Target, bacterial serine acetyltransferase: MNAIKLYRIGHWFYKRRIPIIPRLIYYLIYLIYNASIPMAAEIGEGTKFGYGGMGVVVHSNCRIGRKVYIAQQVTIGARRAPWHGVPVIEDNCFIGVGAKLLGPIHIGTGSVIGANAVVVHDVPPHSVVAGVPARVIRKDIKIEDYYDWSALWGR

Starting minibinder: SDEIDVDEFLRKLRERGVEVEVDRRLLRKVLRIARKFGYKSPDDILDAFERELEEDSDEKLFKFFGLVYKYAGLDAFITLLAVYVAFQKAN

The two are predicted to dock like this:
Amino acid sequence: MNAIKLYRIGHWFYKRRIPIIPRLIYYLIYLIYNASIPMAAEIGEGTKFGYGGMGVVVHSNCRIGRKVYIAQQVTIGARRAPWHGVPVIEDNCFIGVGAKLLGPIHIGTGSVIGANAVVVHDVPPHSVVAGVPARVIRKDIKIEDYYDWSALWGR
Amino acid sequence: SDEIDVDEFLRKLRERGVEVEVDRRLLRKVLRIARKFGYKSPDDILDAFERELEEDSDEKLFKFFGLVYKYAGLDAFITLLAVYVAFQKAN
Repeated sequence: MNAIKLYRIGHWFYKRRIPIIPRLIYYLIYLIYNASIPMAAEIGEGTKFGYGGMGVVVHSNCRIGRKVYIAQQVTIGARRAPWHGVPVIEDNCFIGVGAKLLGPIHIGTGSVIGANAVVVHDVPPHSVVAGVPARVIRKDIKIEDYYDWSALWGR
Repeated sequence: SDEIDVDEFLRKLRERGVEVEVDRRLLRKVLRIARKFGYKSPDDILDAFERELEEDSDEKLFKFFGLVYKYAGLDAFITLLAVYVAFQKAN
């Protein structure tokens, strides 16, 4: 059971400017999963949340790509001035437990964000970042080497 | 017939491991719209649920949710949503 499935319905209604339903589903996700996942956020197909989305907070202006794994307790949000904007996460990324992705940053495709990392700068593609503040600790990776990709996507 | 039988739909749900309490009058409204939309049997609806759970892009199913809201109102939409959530929990 995963909050993403309710998000898909609510987002569909949101895109069509149908009132009431997006707000209803936002609150259902909040109550059922203890997550804040706005219907305005763009989340690509195949993306899903760890533990159904428990403790996940997403900003309404975020763009999240396809087949992104977002673990529990992750925050994807804004940063205060002067760094205006919110994160963009490209396809095929793994966002580790409790990571904080803050401000106008790009997370390059195929990248891994370490557990409890605080990411405030762009992450190159196919990279691992970790720490507070997060730094690139490995480049030119295959994401499959860093976790069981098939188990995450139900193969 | 012109509509999908409520008792048959609930039986098919139970066969798939789903137990849910719903207002039968509201479910009848949902199933009437499902028939007009092109779902001809309970299995057509439940197969659509299963496809959405397996794949993340069944716009046809979302259109059906939209039509239930449009033509049968919020109560019927919530009824359909409750069935869908129960289906997720069981499958």

All structures and binding changes here are computed predictions, not measurements.

## Trial 1

Problem: What happens with tryptophan in place of Ile78 and isoleucine in place of Gln88, both in binder helix 5?

Solution: The design ranks far worse, and its placement on the target becomes uncertain. Ile78 only grazed the target's Leu24, while Gln88 rested against its Lys5. A bulky ring may crowd the first site, or a nonpolar group may suit the lysine poorly. The starting sequence remains the working design.

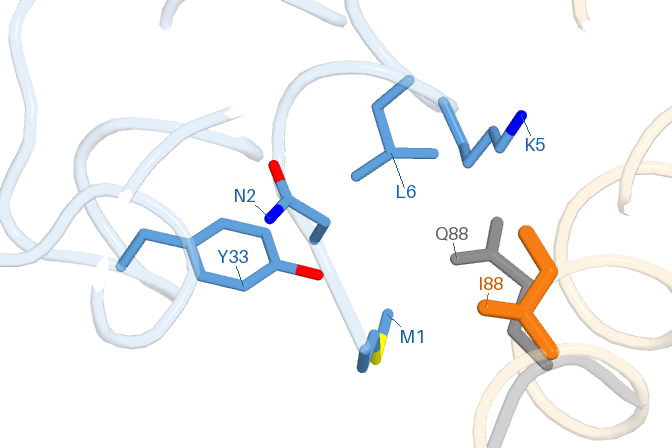
Isoleucine (orange) in place of Gln88 (gray), with target Met1, Asn2 and Lys5 (blue). The close-ups each come from a single predicted structure, whose polar contacts are dashed; a bond that most other predictions lack is treated as absent in the text.

## Trial 2

Problem: How does the binder fare with glutamine in place of Phe62 in helix 4 and arginine in place of Leu74 in helix 5?

Solution: Predicted binding is about the same, and neither swap is kept. Like the ring it replaces, glutamine lies against target Arg8, Ile9 and Trp12, suggesting that this position need not be aromatic. Arginine gives up only faint contacts with target Ile21 and Leu24. Elsewhere, binder Glu59 gains a salt bridge to target Lys15, which may offset a loss.

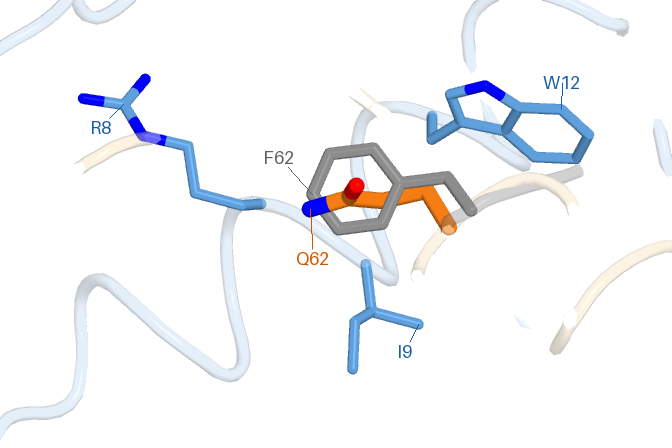
Glutamine in place of Phe62, beside target Arg8, Ile9 and Trp12.

## Trial 3

Problem: What about proline in place of Glu52 and isoleucine in place of Leu53 in binder helix 3, plus glutamine in place of Phe65 in helix 4?

Solution: The predicted effect is strongly negative, with no reliable bound arrangement. Glu52 and Leu53 both engaged target Lys5, and Phe65 covered target Ile9 and Phe13. Proline could distort the helix, and glutamine is probably a poor cover for that oily patch.

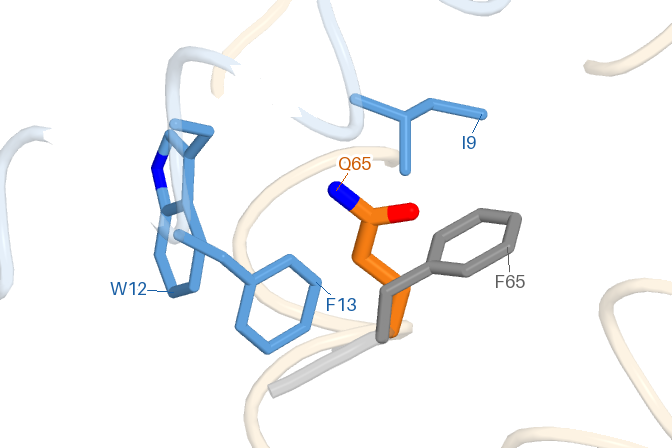
Glutamine in place of Phe65, near target Ile9, Trp12 and Phe13.

## Trial 4

Problem: What follows from tryptophan in place of Leu53, leucine in place of Gly66 and leucine in place of Ile78, across binder helices 3 to 5?

Solution: Predicted binding is much weaker, and the binder finds no convincing position. Leu53 leaned on target Lys5, Gly66 skimmed target Trp12 and Phe13, and Ile78 brushed target Leu24. The added bulk at 53 or 66 may not fit.

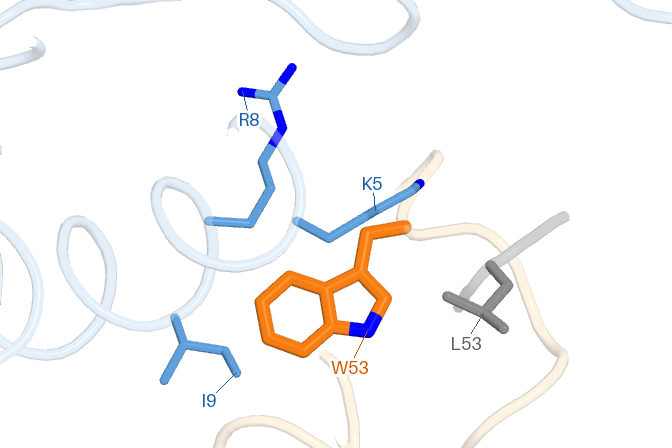
Tryptophan in place of Leu53, overlaid on the earlier pose, with target Lys5, Arg8 and Ile9.

## Trial 5

Problem: How do glutamate in place of Leu53, glutamine in place of Phe65 and serine in place of Phe77 affect the same three binder helices?

Solution: They are expected to hurt badly, leaving the complex poorly defined. Both phenylalanines met target Phe13, with Phe65 also reaching its Ile9 and Phe77 its Ile21. Polar replacements likely strip away hydrophobic packing that any attraction between Glu53 and target Lys5 cannot repay.

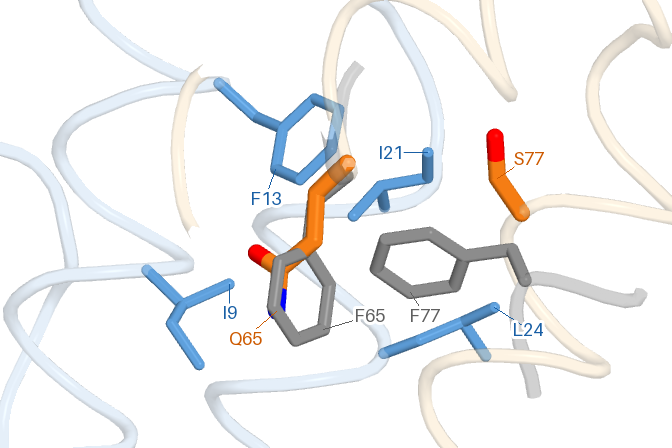
Glutamine in place of Phe65 and serine in place of Phe77, with target Ile9, Phe13 and Ile21.

## Trial 6

Problem: What comes of histidine in place of Ser57, in a binder loop, and isoleucine in place of Tyr69, in helix 4?

Solution: The variant is far inferior by the score and cannot be placed with confidence. Ser57 hardly met target Glu45, whereas Tyr69 spread across target Phe13, Ile18 and Ile21. The shorter, branched isoleucine may fail to span that surface, though histidine could share the blame.

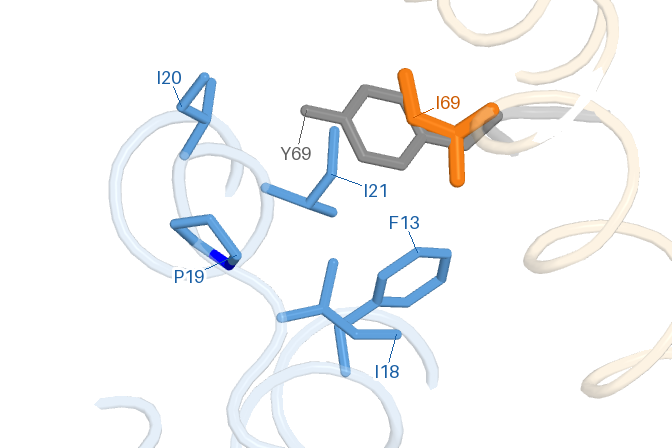
Isoleucine in place of Tyr69, overlaid on the earlier pose, with target Phe13, Ile18 and Ile21.

## Trial 7

Problem: What if the binder carries tryptophan in place of both Phe62 in helix 4 and Tyr84 in helix 5?

Solution: It ranks far worse. Trp62 retains target Arg8, Ile9 and Trp12, but position 84 shifts from target Ile9 to Lys5, and binder Phe65 loses target Phe13. The larger rings seem to disturb the hydrophobic fit around them.

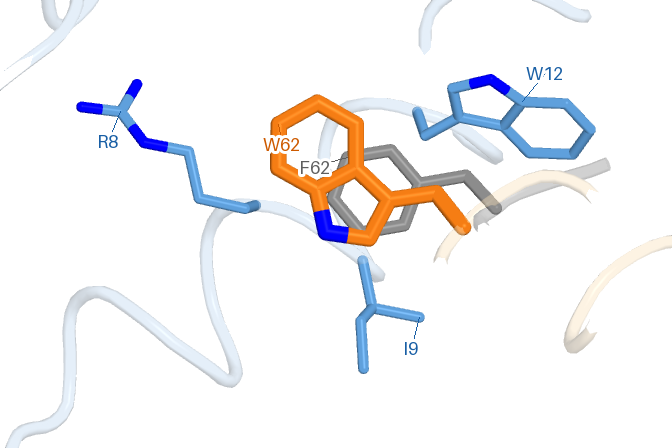
Tryptophan in place of Phe62, with target Arg8, Ile9 and Trp12.

## Trial 8

Problem: How does the binder respond to glutamine in place of Glu55, in a loop, and tyrosine in place of Phe62?

Solution: Predicted binding is stronger, and both swaps enter the working design. Gln55 lightly touches target Lys5, where glutamate had no lasting contact. Tyr62 keeps the ring against target Arg8, Ile9 and Trp12. The added hydroxyl or the removed charge might help, but the contacts change too little to explain the gain.

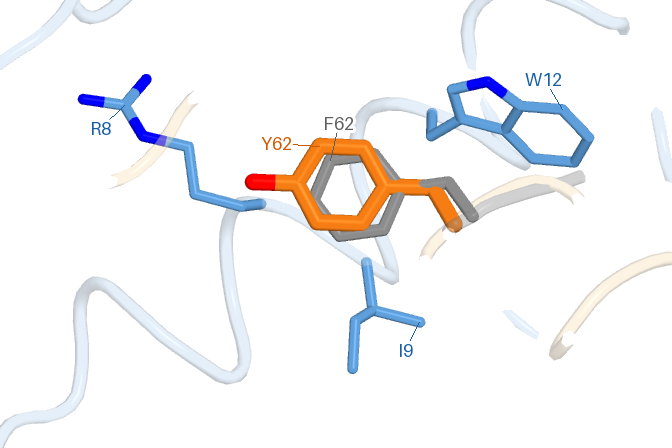
Tyrosine in place of Phe62, beside target Arg8, Ile9 and Trp12.

## Trial 9

Problem: What is the effect of lysine in place of the binder's Ser57 and alanine in place of its Tyr69?

Solution: The pair ranks far worse than the new working design. There, Ser57 hydrogen-bonds to target Glu45; lysine stays in contact but forms neither that bond nor a salt bridge. Alanine keeps target Phe13 yet cannot reach its Ile18 and Ile21. Either loss could matter.

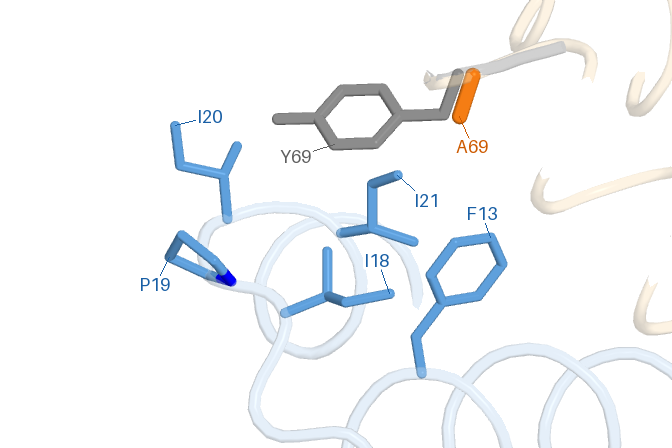
Alanine in place of Tyr69, near target Phe13, Ile18 and Ile21.

## Trial 10

Problem: Where do tryptophan in place of loop residue Asp56 and methionine in place of Leu74 take the binder?

Solution: The predicted effect is negative. Asp56 formed a salt bridge with target Arg8 and a hydrogen bond to the backbone of target Gly46. Tryptophan trades these for packing against target Glu45, Gly46 and Lys67. Methionine settles against target Ile20 and Ile21, apparently without making up for the lost polar bonds.

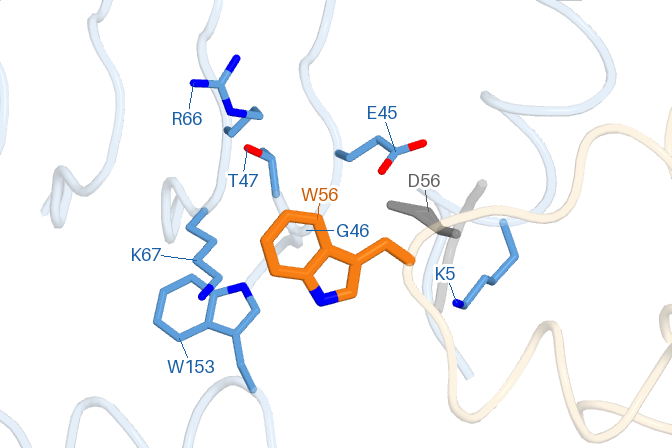
Tryptophan in place of Asp56, with target Glu45, Gly46 and Lys67.

## Trial 11

Problem: What about valine in place of Glu59 and leucine in place of Tyr62, both in binder helix 4?

Solution: Predicted binding is far weaker, with no dependable placement. Glu59 paired with target Arg16 and hydrogen-bonded to target Trp12, and valine's side chain can do neither. Leucine may also cover target Arg8, Ile9 and Trp12 less well than tyrosine did.

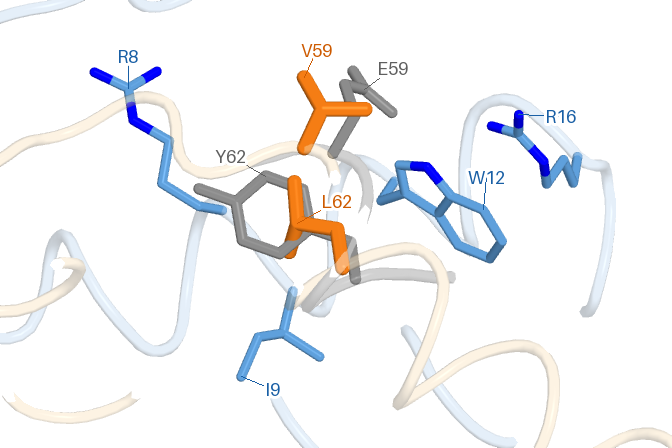
Leucine in place of Tyr62 and valine in place of Glu59, with target Arg8, Trp12 and Arg16.

## Trial 12

Problem: How does the binder do with methionine in place of both Ile4 and Glu52, and lysine in place of Ile78?

Solution: Its rank is essentially unchanged, so the working design stands. Loop position 4 has no steady target contact either way, and position 78 still just grazes target Leu24. Met52 preserves the hydrogen bond to target Lys5, presumably because that bond uses the binder's backbone.

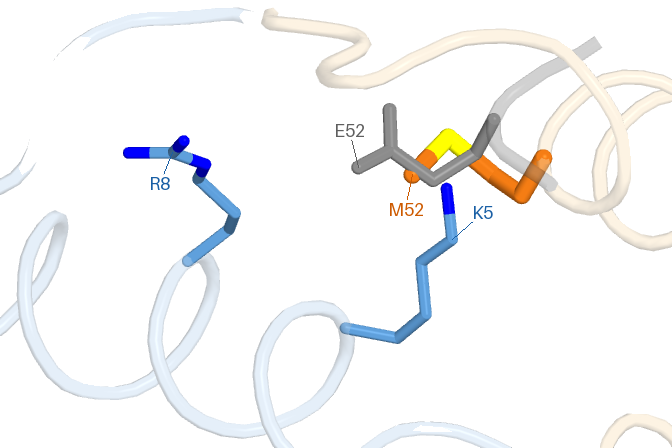
Methionine in place of Glu52, near target Lys5 and Arg8.

## Trial 13

Problem: What results from aspartate in place of Glu52, alanine in place of Asp56 and tryptophan in place of Glu59 in the binder?

Solution: Together they are expected to hurt greatly, and the binding mode becomes unclear. The swaps remove the acids that paired with target Arg8 and Arg16, a plausible cause. Aspartate also favors helices less than glutamate, which could unsettle the backbone bond to target Lys5.

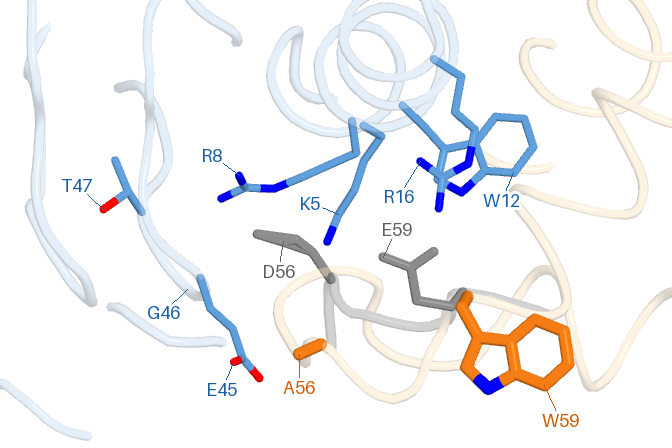
Alanine in place of Asp56 and tryptophan in place of Glu59, overlaid on the earlier pose, with target Arg8, Trp12 and Arg16.

## Trial 14

Problem: What if the binder has arginine in place of Tyr62 and isoleucine in place of Tyr84?

Solution: It is much inferior by the score, and no trustworthy complex emerges. Both tyrosines lay against target Ile9. Arginine would bring a positive charge beside target Arg8, and isoleucine may lack the reach of the ring at 84.

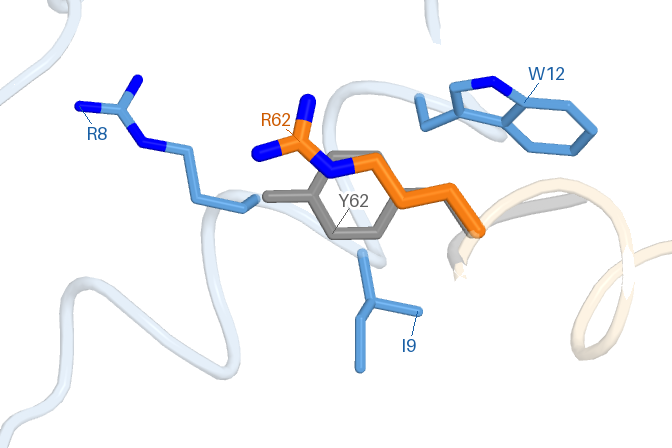
Arginine in place of Tyr62, overlaid on the earlier pose, with target Arg8, Ile9 and Trp12.

## Trial 15

Problem: How do glutamine in place of Glu52 and isoleucine in place of Tyr62 change the binder?

Solution: It ranks worse. Gln52 keeps its backbone bond to target Lys5 and also bonds to that residue's backbone. Ile62, however, misses target Ile9, while binder Glu59 loses its bonds to target Trp12 and Arg16, and binder Lys63 leaves that tryptophan. This suggests that helix 4 sits less snugly.

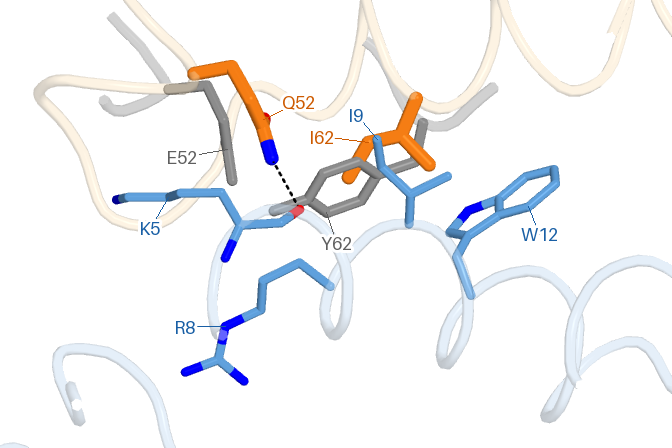
Isoleucine in place of Tyr62 and glutamine in place of Glu52, with target Lys5, Ile9 and Trp12.

## Trial 16

Problem: What happens to the binder with phenylalanine in place of Tyr62, valine in place of Phe77 and proline in place of Leu81?

Solution: The predicted effect is sharply negative, and the binder's position is in doubt. Phe62 was tolerated in the starting design, so suspicion falls on helix 5. Valine offers less surface to target Phe13 and Ile21, and proline may kink the helix where Leu81 met target Leu6.

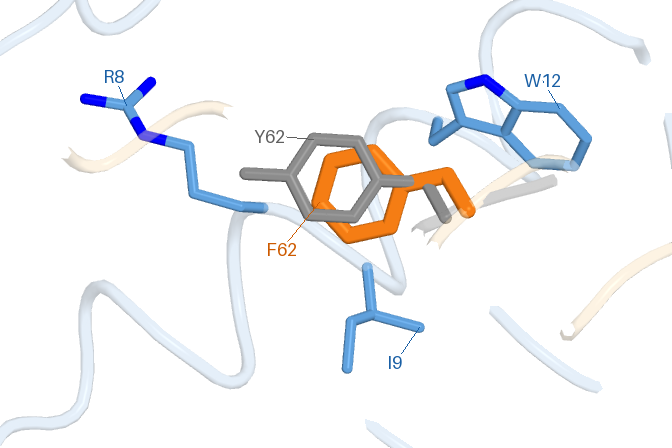
Phenylalanine in place of Tyr62, overlaid on the earlier pose, with target Arg8, Ile9 and Trp12.

## Trial 17

Problem: What comes of phenylalanine in place of both Glu52 and Tyr62, with alanine in place of the binder's Gly66?

Solution: The variant ranks better and becomes the working design. Phe52 keeps the backbone bond to target Lys5 and adds packing against target Lys5, Arg8 and Ile9. Ala66 presses on target Trp12 and Phe13, which glycine only skimmed. Position 62 keeps its partners, though binder Tyr69 loses target Phe13. The new nonpolar packing probably helps, but no swap is tested alone.

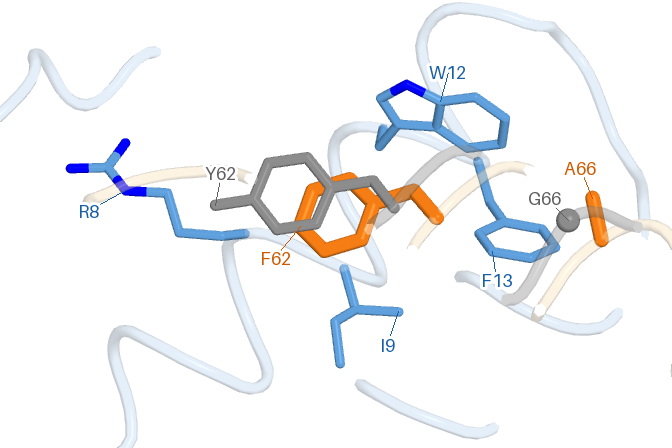
Phenylalanine in place of Tyr62 and alanine in place of Gly66, with target Ile9, Trp12 and Phe13.

## Trial 18

Problem: How does the binder fare with asparagine in place of Glu59 and phenylalanine in place of Gln88?

Solution: Predicted binding is much weaker, with no assured fit, and neither swap is kept. Shorter, neutral asparagine cannot form the salt bridge to target Arg16. Gln88 lay against target Met1 and Lys5 and hydrogen-bonded to the backbone of target Asn2, a bond that a phenyl ring cannot replace. Either loss may be responsible.

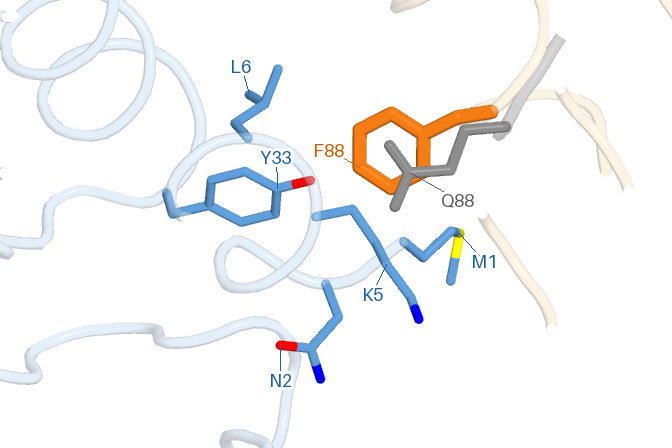
Phenylalanine in place of Gln88, near target Met1, Asn2 and Lys5.

## The resulting design

The best design comes from trial 17 and ranks far better than the start, with a confidently predicted interface. It carries phenylalanine in place of Glu52, glutamine in place of Glu55 and alanine in place of Gly66, while position 62 is back to phenylalanine.

Final sequence: SDEIDVDEFLRKLRERGVEVEVDRRLLRKVLRIARKFGYKSPDDILDAFERFLEQDSDEKLFKFFALVYKYAGLDAFITLLAVYVAFQKAN

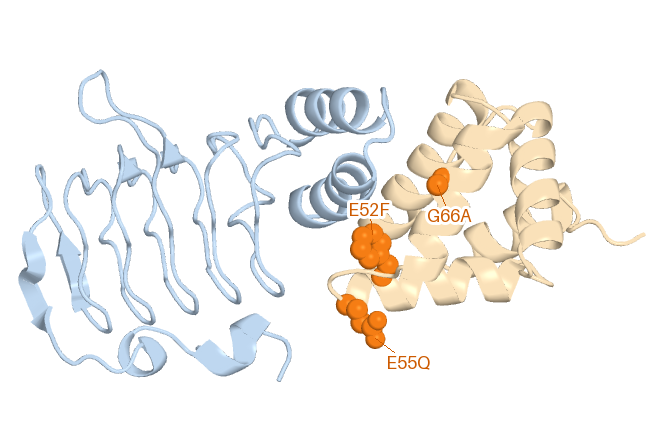
The final complex, with the target pale blue, the binder pale orange and side chains that differ from the start as orange spheres.

## What this target wants

The predictions favor a binder that covers the target's hydrophobic stretch of Ile9, Trp12, Phe13, Ile18 and Ile21 with aromatic rings at binder positions 52, 62, 65, 69, 77 and 84, plus a small alanine at 66. Position 62 accepts phenylalanine or tyrosine, and in one pairing glutamine.

Around that core, they favor acids at binder positions 56 and 59 facing target Arg8 and Arg16, backbone hydrogen bonds from binder residues 52, 53 and 55 to target Lys5, and glutamine at 88 near target Asn2. Binder positions 4, 74 and 78 appear more forgiving.

Because the swaps come in groups, the cautions are inferences. The predictions disfavor removing those acids, shrinking the rings at 65, 69 or 77, putting proline in the contacting helices, and forcing bulky side chains into positions 53, 66 or 84.